# Fitting a minibinder to a SnoaL-like domain

How do you cover a patch of nonpolar protein surface when it is ringed by charges and exposed backbone groups that are comfortable in water? That is the problem at this site on a SnoaL-like domain-containing protein from Streptomycetaceae. One helix presents an aromatic ring alongside glutamates and a lysine, next to a strand and loops rich in glycine and proline. Our binder is a helical miniprotein of 63 residues.

Target sequence: MTAPVTETAGPEFTEQLRNLVDRTEISELVDRYTILLDTQDESDVDPDWPRRIFTEDCRLTYPIGGHTGWAGLAEFHREAKQKFTATHHLSGNHAIVLDGDRADVRFHMVATHVHRPETRRAARTDPGPLFSIGGHYAGEAVRTDDGWRFSNWSFQVVWTAGVGPAELP

Starting binder: MDEELLRVARAALAAGITNFFDATVMVAKNPKNLELVRRFRGDPDVFSRFMEIFLEAKAERAR

Co-folded model of the target and the binder:
């Protein structure tokens, strides 16, 4: 029979461990969002999945427009994906600057979209099968009682490849 | 304003457009909507309101 001996880590080590855990959780949040963008319409995905990614008062900004809050947020993402047969999002270069219960978060994203056959047939000139966007996300994450969530973010386009919906003559 | 948003939503639906983002493309391609497009980009609440109006108008048309 032995009595437990517990050594308390110093304040600097405890903060470093908390920092490492927080950075990992925020990076995983980015990856979960990225995967859900492509899988949101599968039957085993909670139709209210954005509540697990974003805060209730979130603000999202994209080149064409944006969205505020949980109301309609699932529909926003569903409408974007429904234009395509499939999408493939890949994130990387997660840069996270922690400040207690808040973090500045930036990452790169490549989003490739497979046009629906109907879209290709209806176009005056066949756009081909693929449309890709490369860009940067920037925003803020906050710690909530249920884990880290994005409170705002914006997407800035750097490049496109292929013919997309906003293509003009 | 909701009247303008409803007008453009109905125009998109009458043209056979049933996806919200395709409707935003139609709006952006018409030079008469330049100021509305600027509001979409500058105010997420206006863009979200347009989505709500468009989806509601789509549902009414299907009834």
């Amino acid at each position: 029979m032995t009595a437990p001996v517990t050594e308390t880590a110093g304040p600097e080590f405890t903060e470093q461990l908390r920092n490492l855990v927080d950075r990992t959780e925020i990076s995983e949040l980015v990856d979960r969002y990225t995967i859900l963008l492509d899988t949101q319409d599968e039957s085993d995905v909670d139709p209210d999945w954005p509540r697990r990614i974003f805060t209730e008062d979130c603000r999202l900004t994209y080149p064409i427009g944006g969205h505020t809050g949980w109301a309609g947020l699932a529909e926003f993402h569903r409408e974007a994906k429904q234009k395509f047969t499939a999408t493939h999002h890949l994130s990387g270069n997660h840069a996270i600057v922690l400040d207690g219960d808040r973090a500045d978060v930036r990452f790169h994203m490549v989003a490739t979209h497979v046009h629906r056959p109907e879209t290709r047939r209806a176009a005056r000139t066949d756009p081909g099968p693929l449309f890709s966007i490369g860009g940067h996300y920037a925003g803020e994450a906050v710690r909530t009682d249920d884990g880290w969530r994005f409170s705002n973010w914006s997407f800035q386009v750097v490049w496109t490849a292929g013919v997309g919906p906003a293509e003009l003559p | 304003m909701d009247e303008e948003l409803l007008r453009v939503a109905r125009a998109a639906l009458a043209a056979g457009i049933t996806n919200f983002f395709d409707a935003t493309v139609m709006v952006a391609k018409n030079p008469k909507n330049l100021e509305l497009v600027r509001r979409f980009r500058g105010d997420p609440d206006v863009f979200s309101r347009f989505m709500e109006i468009f989806l509601e108008a789509k549902a009414e048309r299907a009834r």

All structures and effects described here come from computational prediction, and binding has not been measured.

At the outset, binder residues N19 to D22 meet the target helix around E79 and K83, while V25 lies against the target's P165 and A166. The binder's fourth helix runs past target residues 64 to 68 and on to F76 and E79. Each round is made from, and compared with, the best design so far.

## Round 1: V25I

V25I leaves predicted binding essentially unchanged, so we keep valine. In the binder's second helix, isoleucine rests against the target's P165 and A166 just as valine does, and its extra carbon finds no new partner. Elsewhere, binder D45 gains a salt bridge to target R59 and binder S48 a hydrogen bond to the target's T68 backbone, without evident benefit.

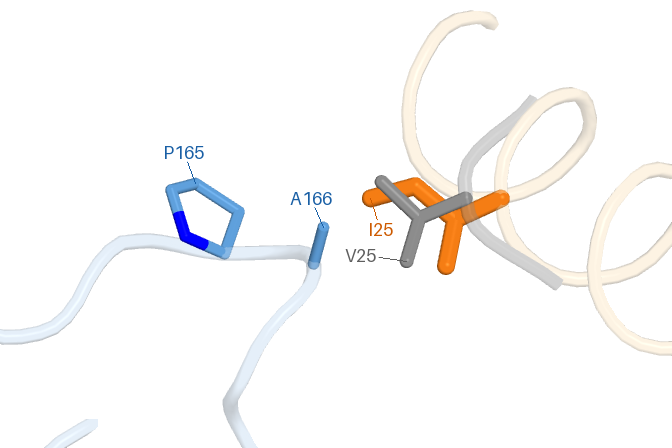
V25I beside target P165 and A166, with the old side chain gray, the new one orange and target residues blue, as in all the close-ups. The close-ups each come from a single predicted structure, whose polar contacts are dashed; the text follows the consensus of the predictions, so the two can differ.

## Round 2: F21I

F21I gives a large predicted loss and is discarded. F21, near the start of the second helix, lies across the target's F76, E79, A80 and K83. With isoleucine there, the binder cannot be placed reliably. A short, branched side chain probably cannot reproduce the ring's broad contact with this helix.

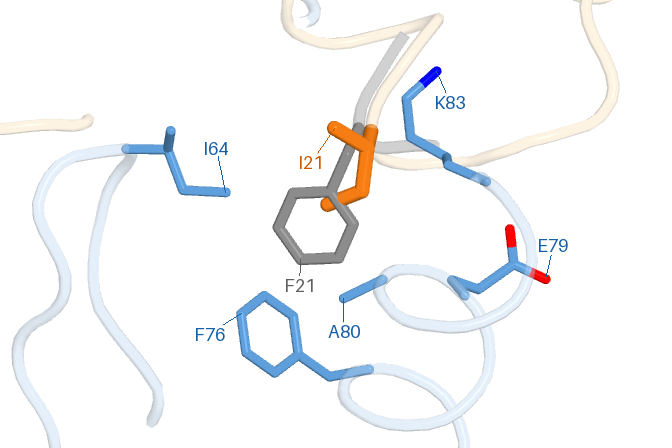
F21I with target I64, F76, E79, A80 and K83.

## Round 3: K58R

K58R is predicted to boost binding, and we carry it forward. Lysine, late in the fourth helix, only grazes the target's E79, whereas arginine forms a salt bridge with it. Both are positive, so the advantage plausibly comes from arginine's reach and its flat guanidinium group, which pairs well with a carboxylate. Binder S48 also gains a hydrogen bond to the target's T68 backbone, while binder F47 loses contact with target I64.

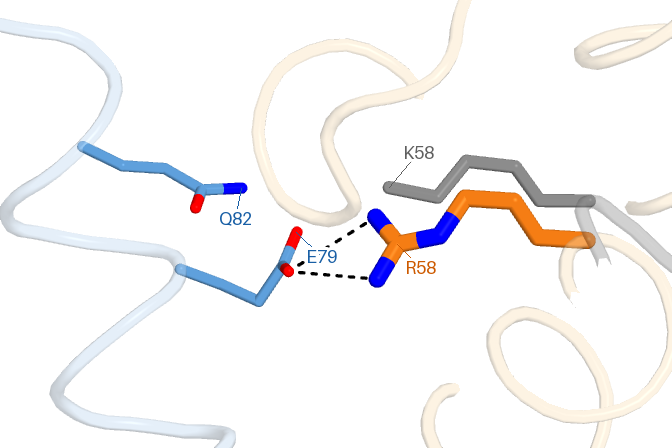
K58R with target E79 and Q82.

## Round 4: D22N

With D22N, predicted binding is sharply reduced, and aspartate stays. D22, in the second helix, makes a salt bridge to the target's K83, which asparagine merely brushes. Since the two side chains are nearly the same size and shape, the missing charge is the likely cause.

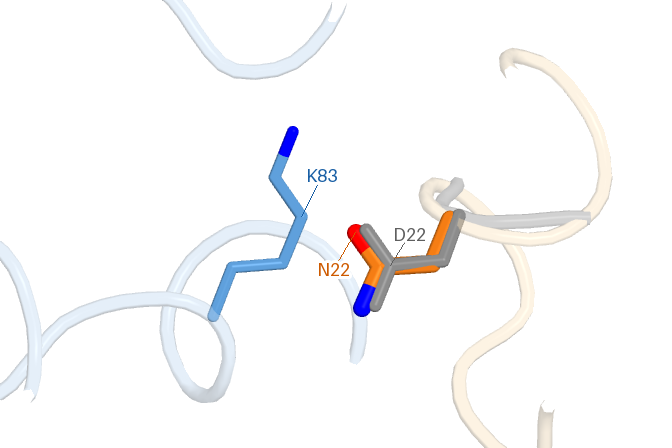
D22N beside target K83.

## Round 5: L55E

L55E brings a large predicted loss and is dropped. The leucine, in the fourth helix, leans against the target's E75 and E79, and the variant has no dependable placement. Glutamates offer nonpolar stems for leucine to touch, but another carboxylate beside them would be expected to repel their tips.

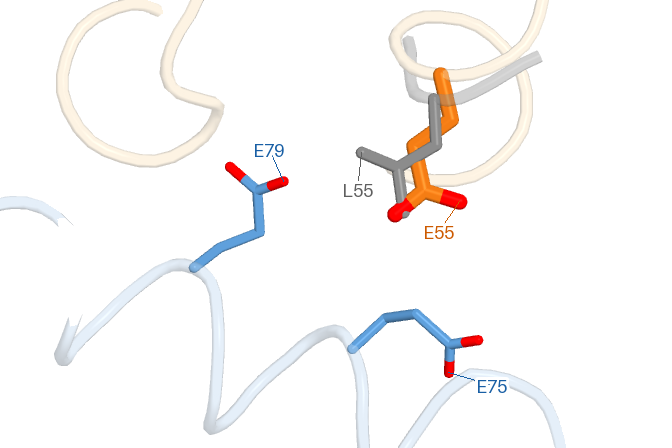
L55E with target E75 and E79.

## Round 6: K29W

K29W is predicted to diminish binding greatly, so lysine remains. From the second helix, K29 donates a hydrogen bond to the backbone of the target's L168. With tryptophan, the arrangement of the complex becomes uncertain. A rigid indole may be too bulky here, or unable to reach the carbonyl that flexible lysine finds.

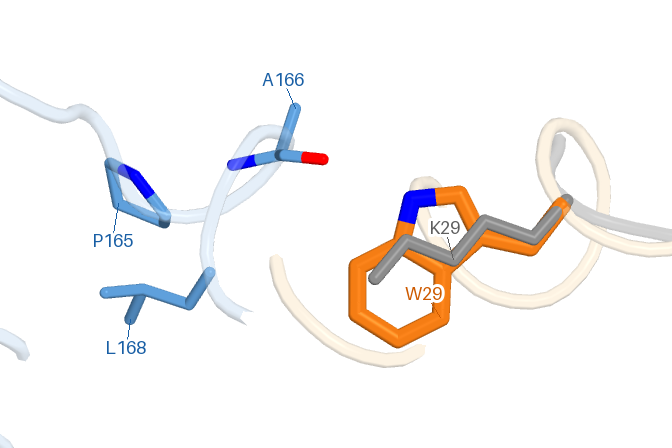
K29W overlaid on the earlier design's pose, with target P165, A166 and L168.

## Round 7: T18K and K29W

Together, T18K and K29W produce a large predicted loss, and neither is kept. Binder T18, in the loop before the second helix, has only marginal contact with the target's E79. A lysine might complement that charge, but K29's bond to the target's L168 is again given up, and no reliable complex emerges. Because K29W is so damaging alone, we learn little about T18K.

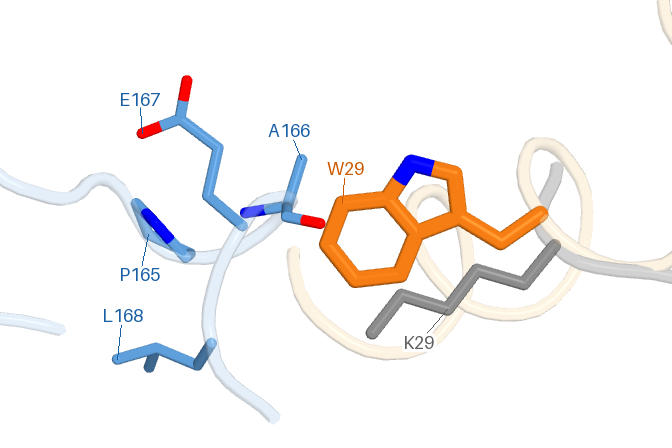
K29W overlaid on the earlier design's pose, with target P165, A166, E167 and L168.

## Round 8: F47Q

Predicted binding falls steeply with F47Q, which is set aside. F47, in the fourth helix, covers the target's G65, G66 and F76; the glutamine variant has no well-defined position on the target. Glycines leave the backbone open to a flat ring, and a flexible amide is probably a poor cover for that surface.

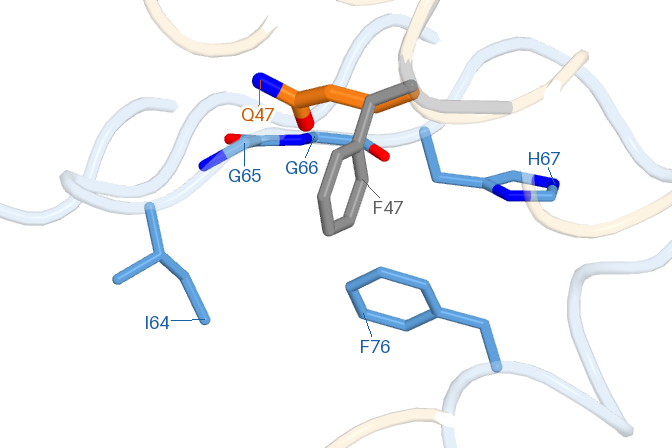
F47Q overlaid on the earlier design's pose, with target I64, G65, G66, H67 and F76.

## Round 9: V25Y

V25Y yields a predicted gain and joins R58 in the best design so far. By this stage the binder's valine contacts only the target's A166, whereas tyrosine spans I64, P165 and A166. The ring seems large enough to bridge separate parts of the target, and aromatic faces sit well against proline. Binder T24 also comes into contact with target I64, while binder R41 loses that contact.

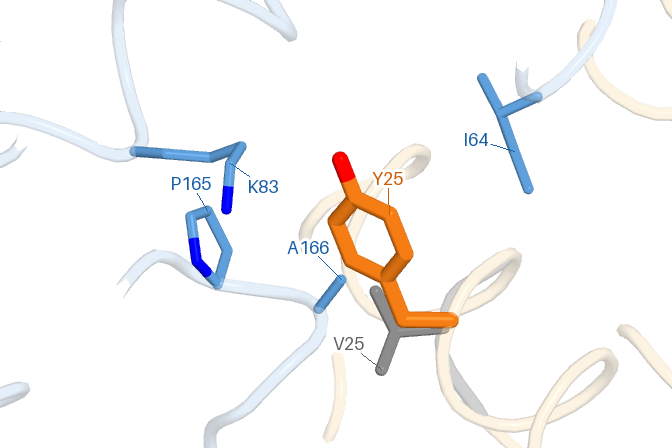
V25Y with target I64, K83, P165 and A166.

## Round 10: F40Y

F40Y causes a large predicted loss, and we retain phenylalanine. F40, in the third helix, only skims the target's I64, G65 and G66, yet adding a hydroxyl leaves the binding geometry unresolved. Those faint contacts do not explain the result. The hydroxyl could be disturbing the binder's own core.

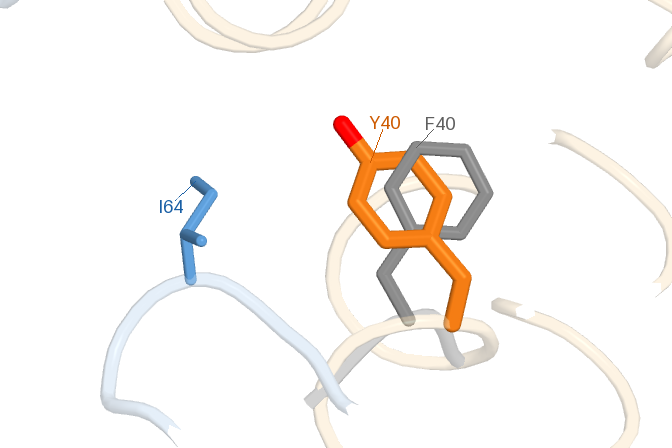
F40Y overlaid on the earlier design's pose, beside target I64.

## Round 11: Y25F and D45E

With Y25F and D45E, predicted binding is about the same, so Y25 and D45 stay. Phenylalanine keeps tyrosine's contacts with the target's I64, P165 and A166. In the fourth helix, glutamate trades aspartate's hydrogen bond to target T68 for simple contact with it and a salt bridge to target R59. Binder R41 also returns to target I64. The tyrosine hydroxyl looks dispensable, although the two substitutions could be offsetting each other.

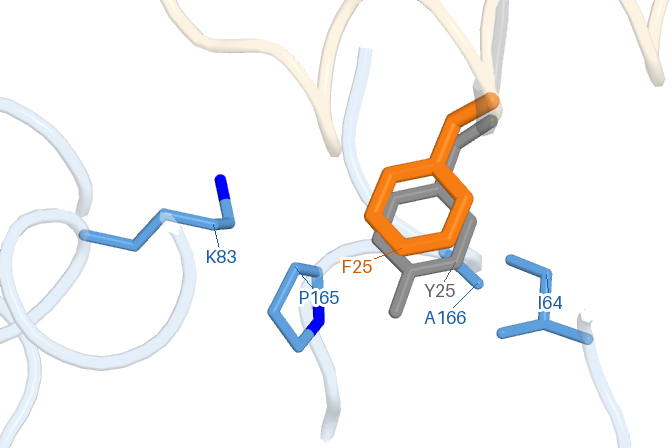
Y25F with target I64, K83, P165 and A166.

## Round 12: Y25Q

Y25Q greatly reduces predicted binding and is not adopted. Glutamine touches the target's A166 but gives up tyrosine's contacts with I64 and P165, and binder T24 leaves I64 too. Taken with the valine, isoleucine and phenylalanine variants, this suggests that the position rewards a broad nonpolar face more than length or hydrogen-bonding ability.

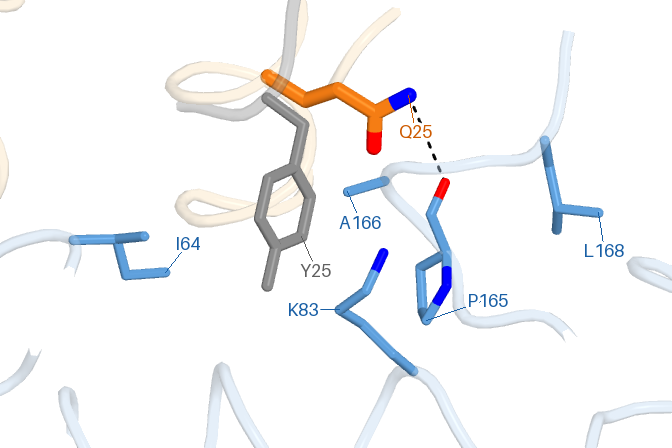
Y25Q with target I64, K83, P165, A166 and L168.

## Round 13: F47H and M51F

Predicted binding is improved by F47H with M51F, and both are carried forward. These residues sit a turn apart in the fourth helix. Histidine gives up phenylalanine's contacts with the target's I64 and F76, but stays over G65 and G66 and adds a hydrogen bond to the G66 backbone. At position 51, methionine touches the target's G72 and F76, while phenylalanine also reaches H67, E75 and E79.

Around them, binder F20 meets target F76, R41 regains target I64, and D43 forms a salt bridge with target R59. Binder N19 loses a hydrogen bond to target E79, and L55 slips off target E75. Unlike glutamine, histidine keeps a flat ring at 47, and the larger F51 may compensate for its smaller size. Neither substitution is tested alone, so the credit belongs to the pair.

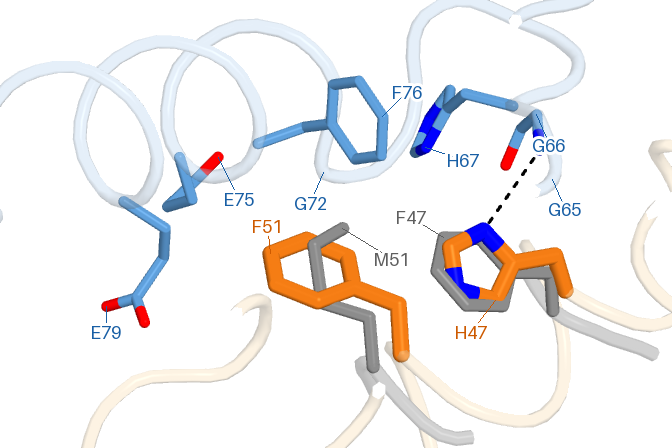
F47H and M51F with target G65, G66, H67, G72, E75, F76 and E79.

## Round 14: R41F

The result of R41F is a large predicted loss, so arginine is kept. R41, in the third helix, lies against the target's I64 and donates a hydrogen bond to the P63 backbone. Phenylalanine preserves only the I64 contact. Binder F21 also loses target I64, and binder P44 loses target T68, suggesting that the hydrogen bond helps hold the wider interface in register.

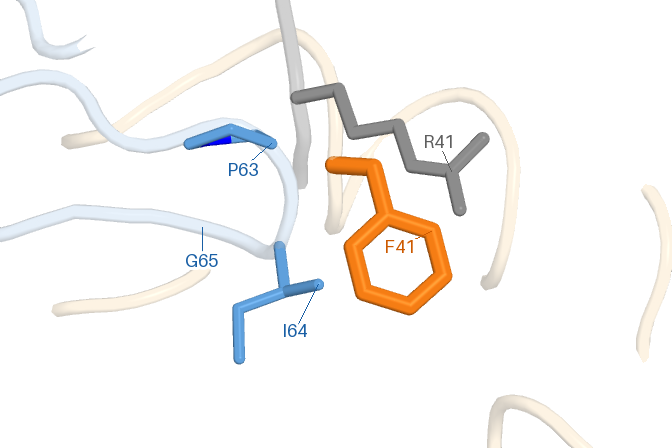
R41F with target P63, I64 and G65.

## Round 15: R58F

R58F is predicted to diminish binding severely and goes no further. It removes the salt bridge to the target's E79, and the binder can no longer be positioned with any certainty. Alongside the lysine comparison, this argues for a positive charge that can reach the carboxylate, which a bulky neutral ring cannot supply.

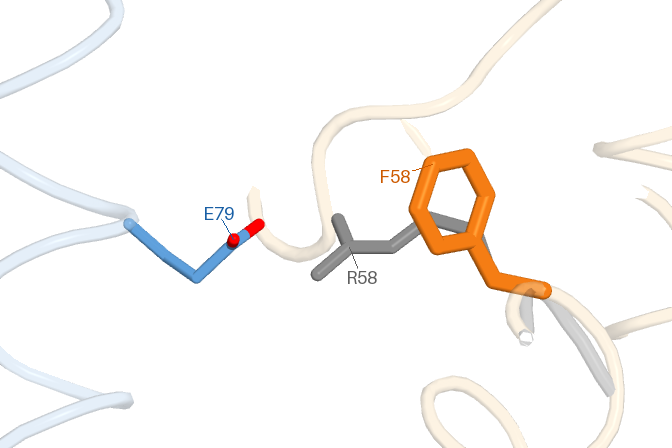
R58F overlaid on the earlier design's pose, beside target E79.

## Round 16: D22S

For D22S we see a large predicted loss, and D22 is retained. Serine is too short and lacks the charge to replace the salt bridge to the target's K83, and no trustworthy complex results. Both neutral replacements fare badly, strengthening the case for an acid here.

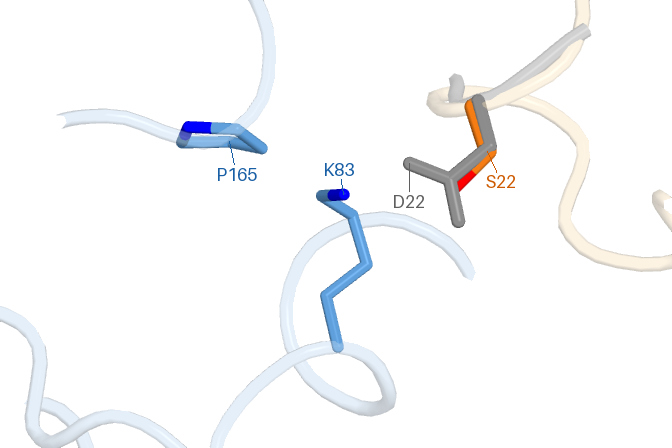
D22S overlaid on the earlier design's pose, with target K83 and P165.

## Round 17: F21Q

F21Q reduces predicted binding, so we stay with phenylalanine. The ring now contacts the target's I64, F76, E79 and A80. Glutamine holds on to A80 alone and picks up K83, against which binder D22 also settles. It appears to drift toward the polar rim, leaving the nonpolar center less well covered.

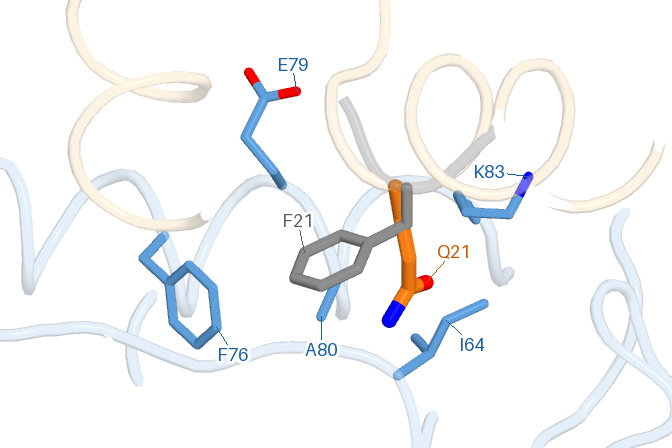
F21Q with target I64, F76, E79, A80 and K83.

## Round 18: F21L

With F21L the predicted loss is large, and F21 remains. Leucine contacts only the target's K83, abandoning I64, F76, E79 and A80. New contacts from binder D22 to target K83 and from binder A28 to target I64 do not make up for this. Since isoleucine, glutamine and leucine all lose ground, the ring's shape seems to matter beyond hydrophobicity alone. The contacts do not show why glutamine costs least.

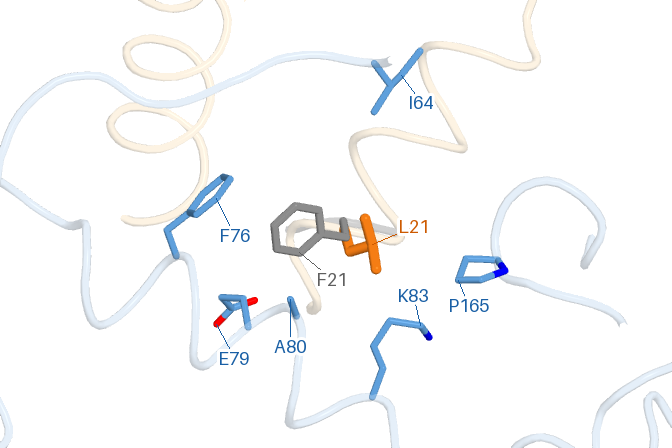
F21L with target I64, F76, E79, A80, K83 and P165.

## The resulting binder

The best design overall comes from round 13 and carries V25Y, F47H, M51F and K58R. Its predicted binding is greatly improved over the start, and its interface is modelled with confidence.

Final binder: MDEELLRVARAALAAGITNFFDATYMVAKNPKNLELVRRFRGDPDVHSRFFEIFLEARAERAR

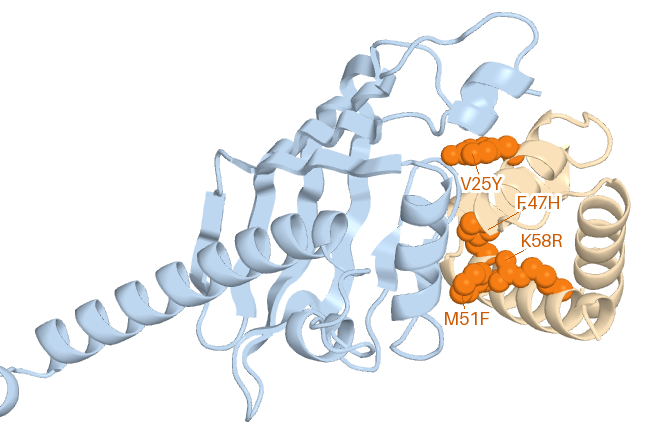
The whole final complex, with the target pale blue, the binder pale orange and side chains that differ from the start shown as orange spheres.

## What this target wants

The predictions favor flat rings over the nonpolar center. Binder position 21 wants phenylalanine against the target's I64, F76 and A80, and position 25 wants tyrosine, or probably phenylalanine, across I64, P165 and A166. H47 and F51 are favored as a pair, covering the target's G65 and G66 and the helix around F76.

At the rim, they favor specific polar partners: binder D22 for the target's K83, and R58 for its E79. The long donors R41 and K29 serve the target backbone at P63 and L168, respectively. Binder D43 and D45 both pair with target R59, though their individual value is not established.

The changes to avoid, by these predictions, are aliphatic side chains at binder position 21, glutamine at 21, 25 or 47, a neutral residue at 22, an acid at 55 and a hydroxyl on F40. Aromatic rings are also disfavored at 29, 41 and 58, where they displace a hydrogen bond or salt bridge.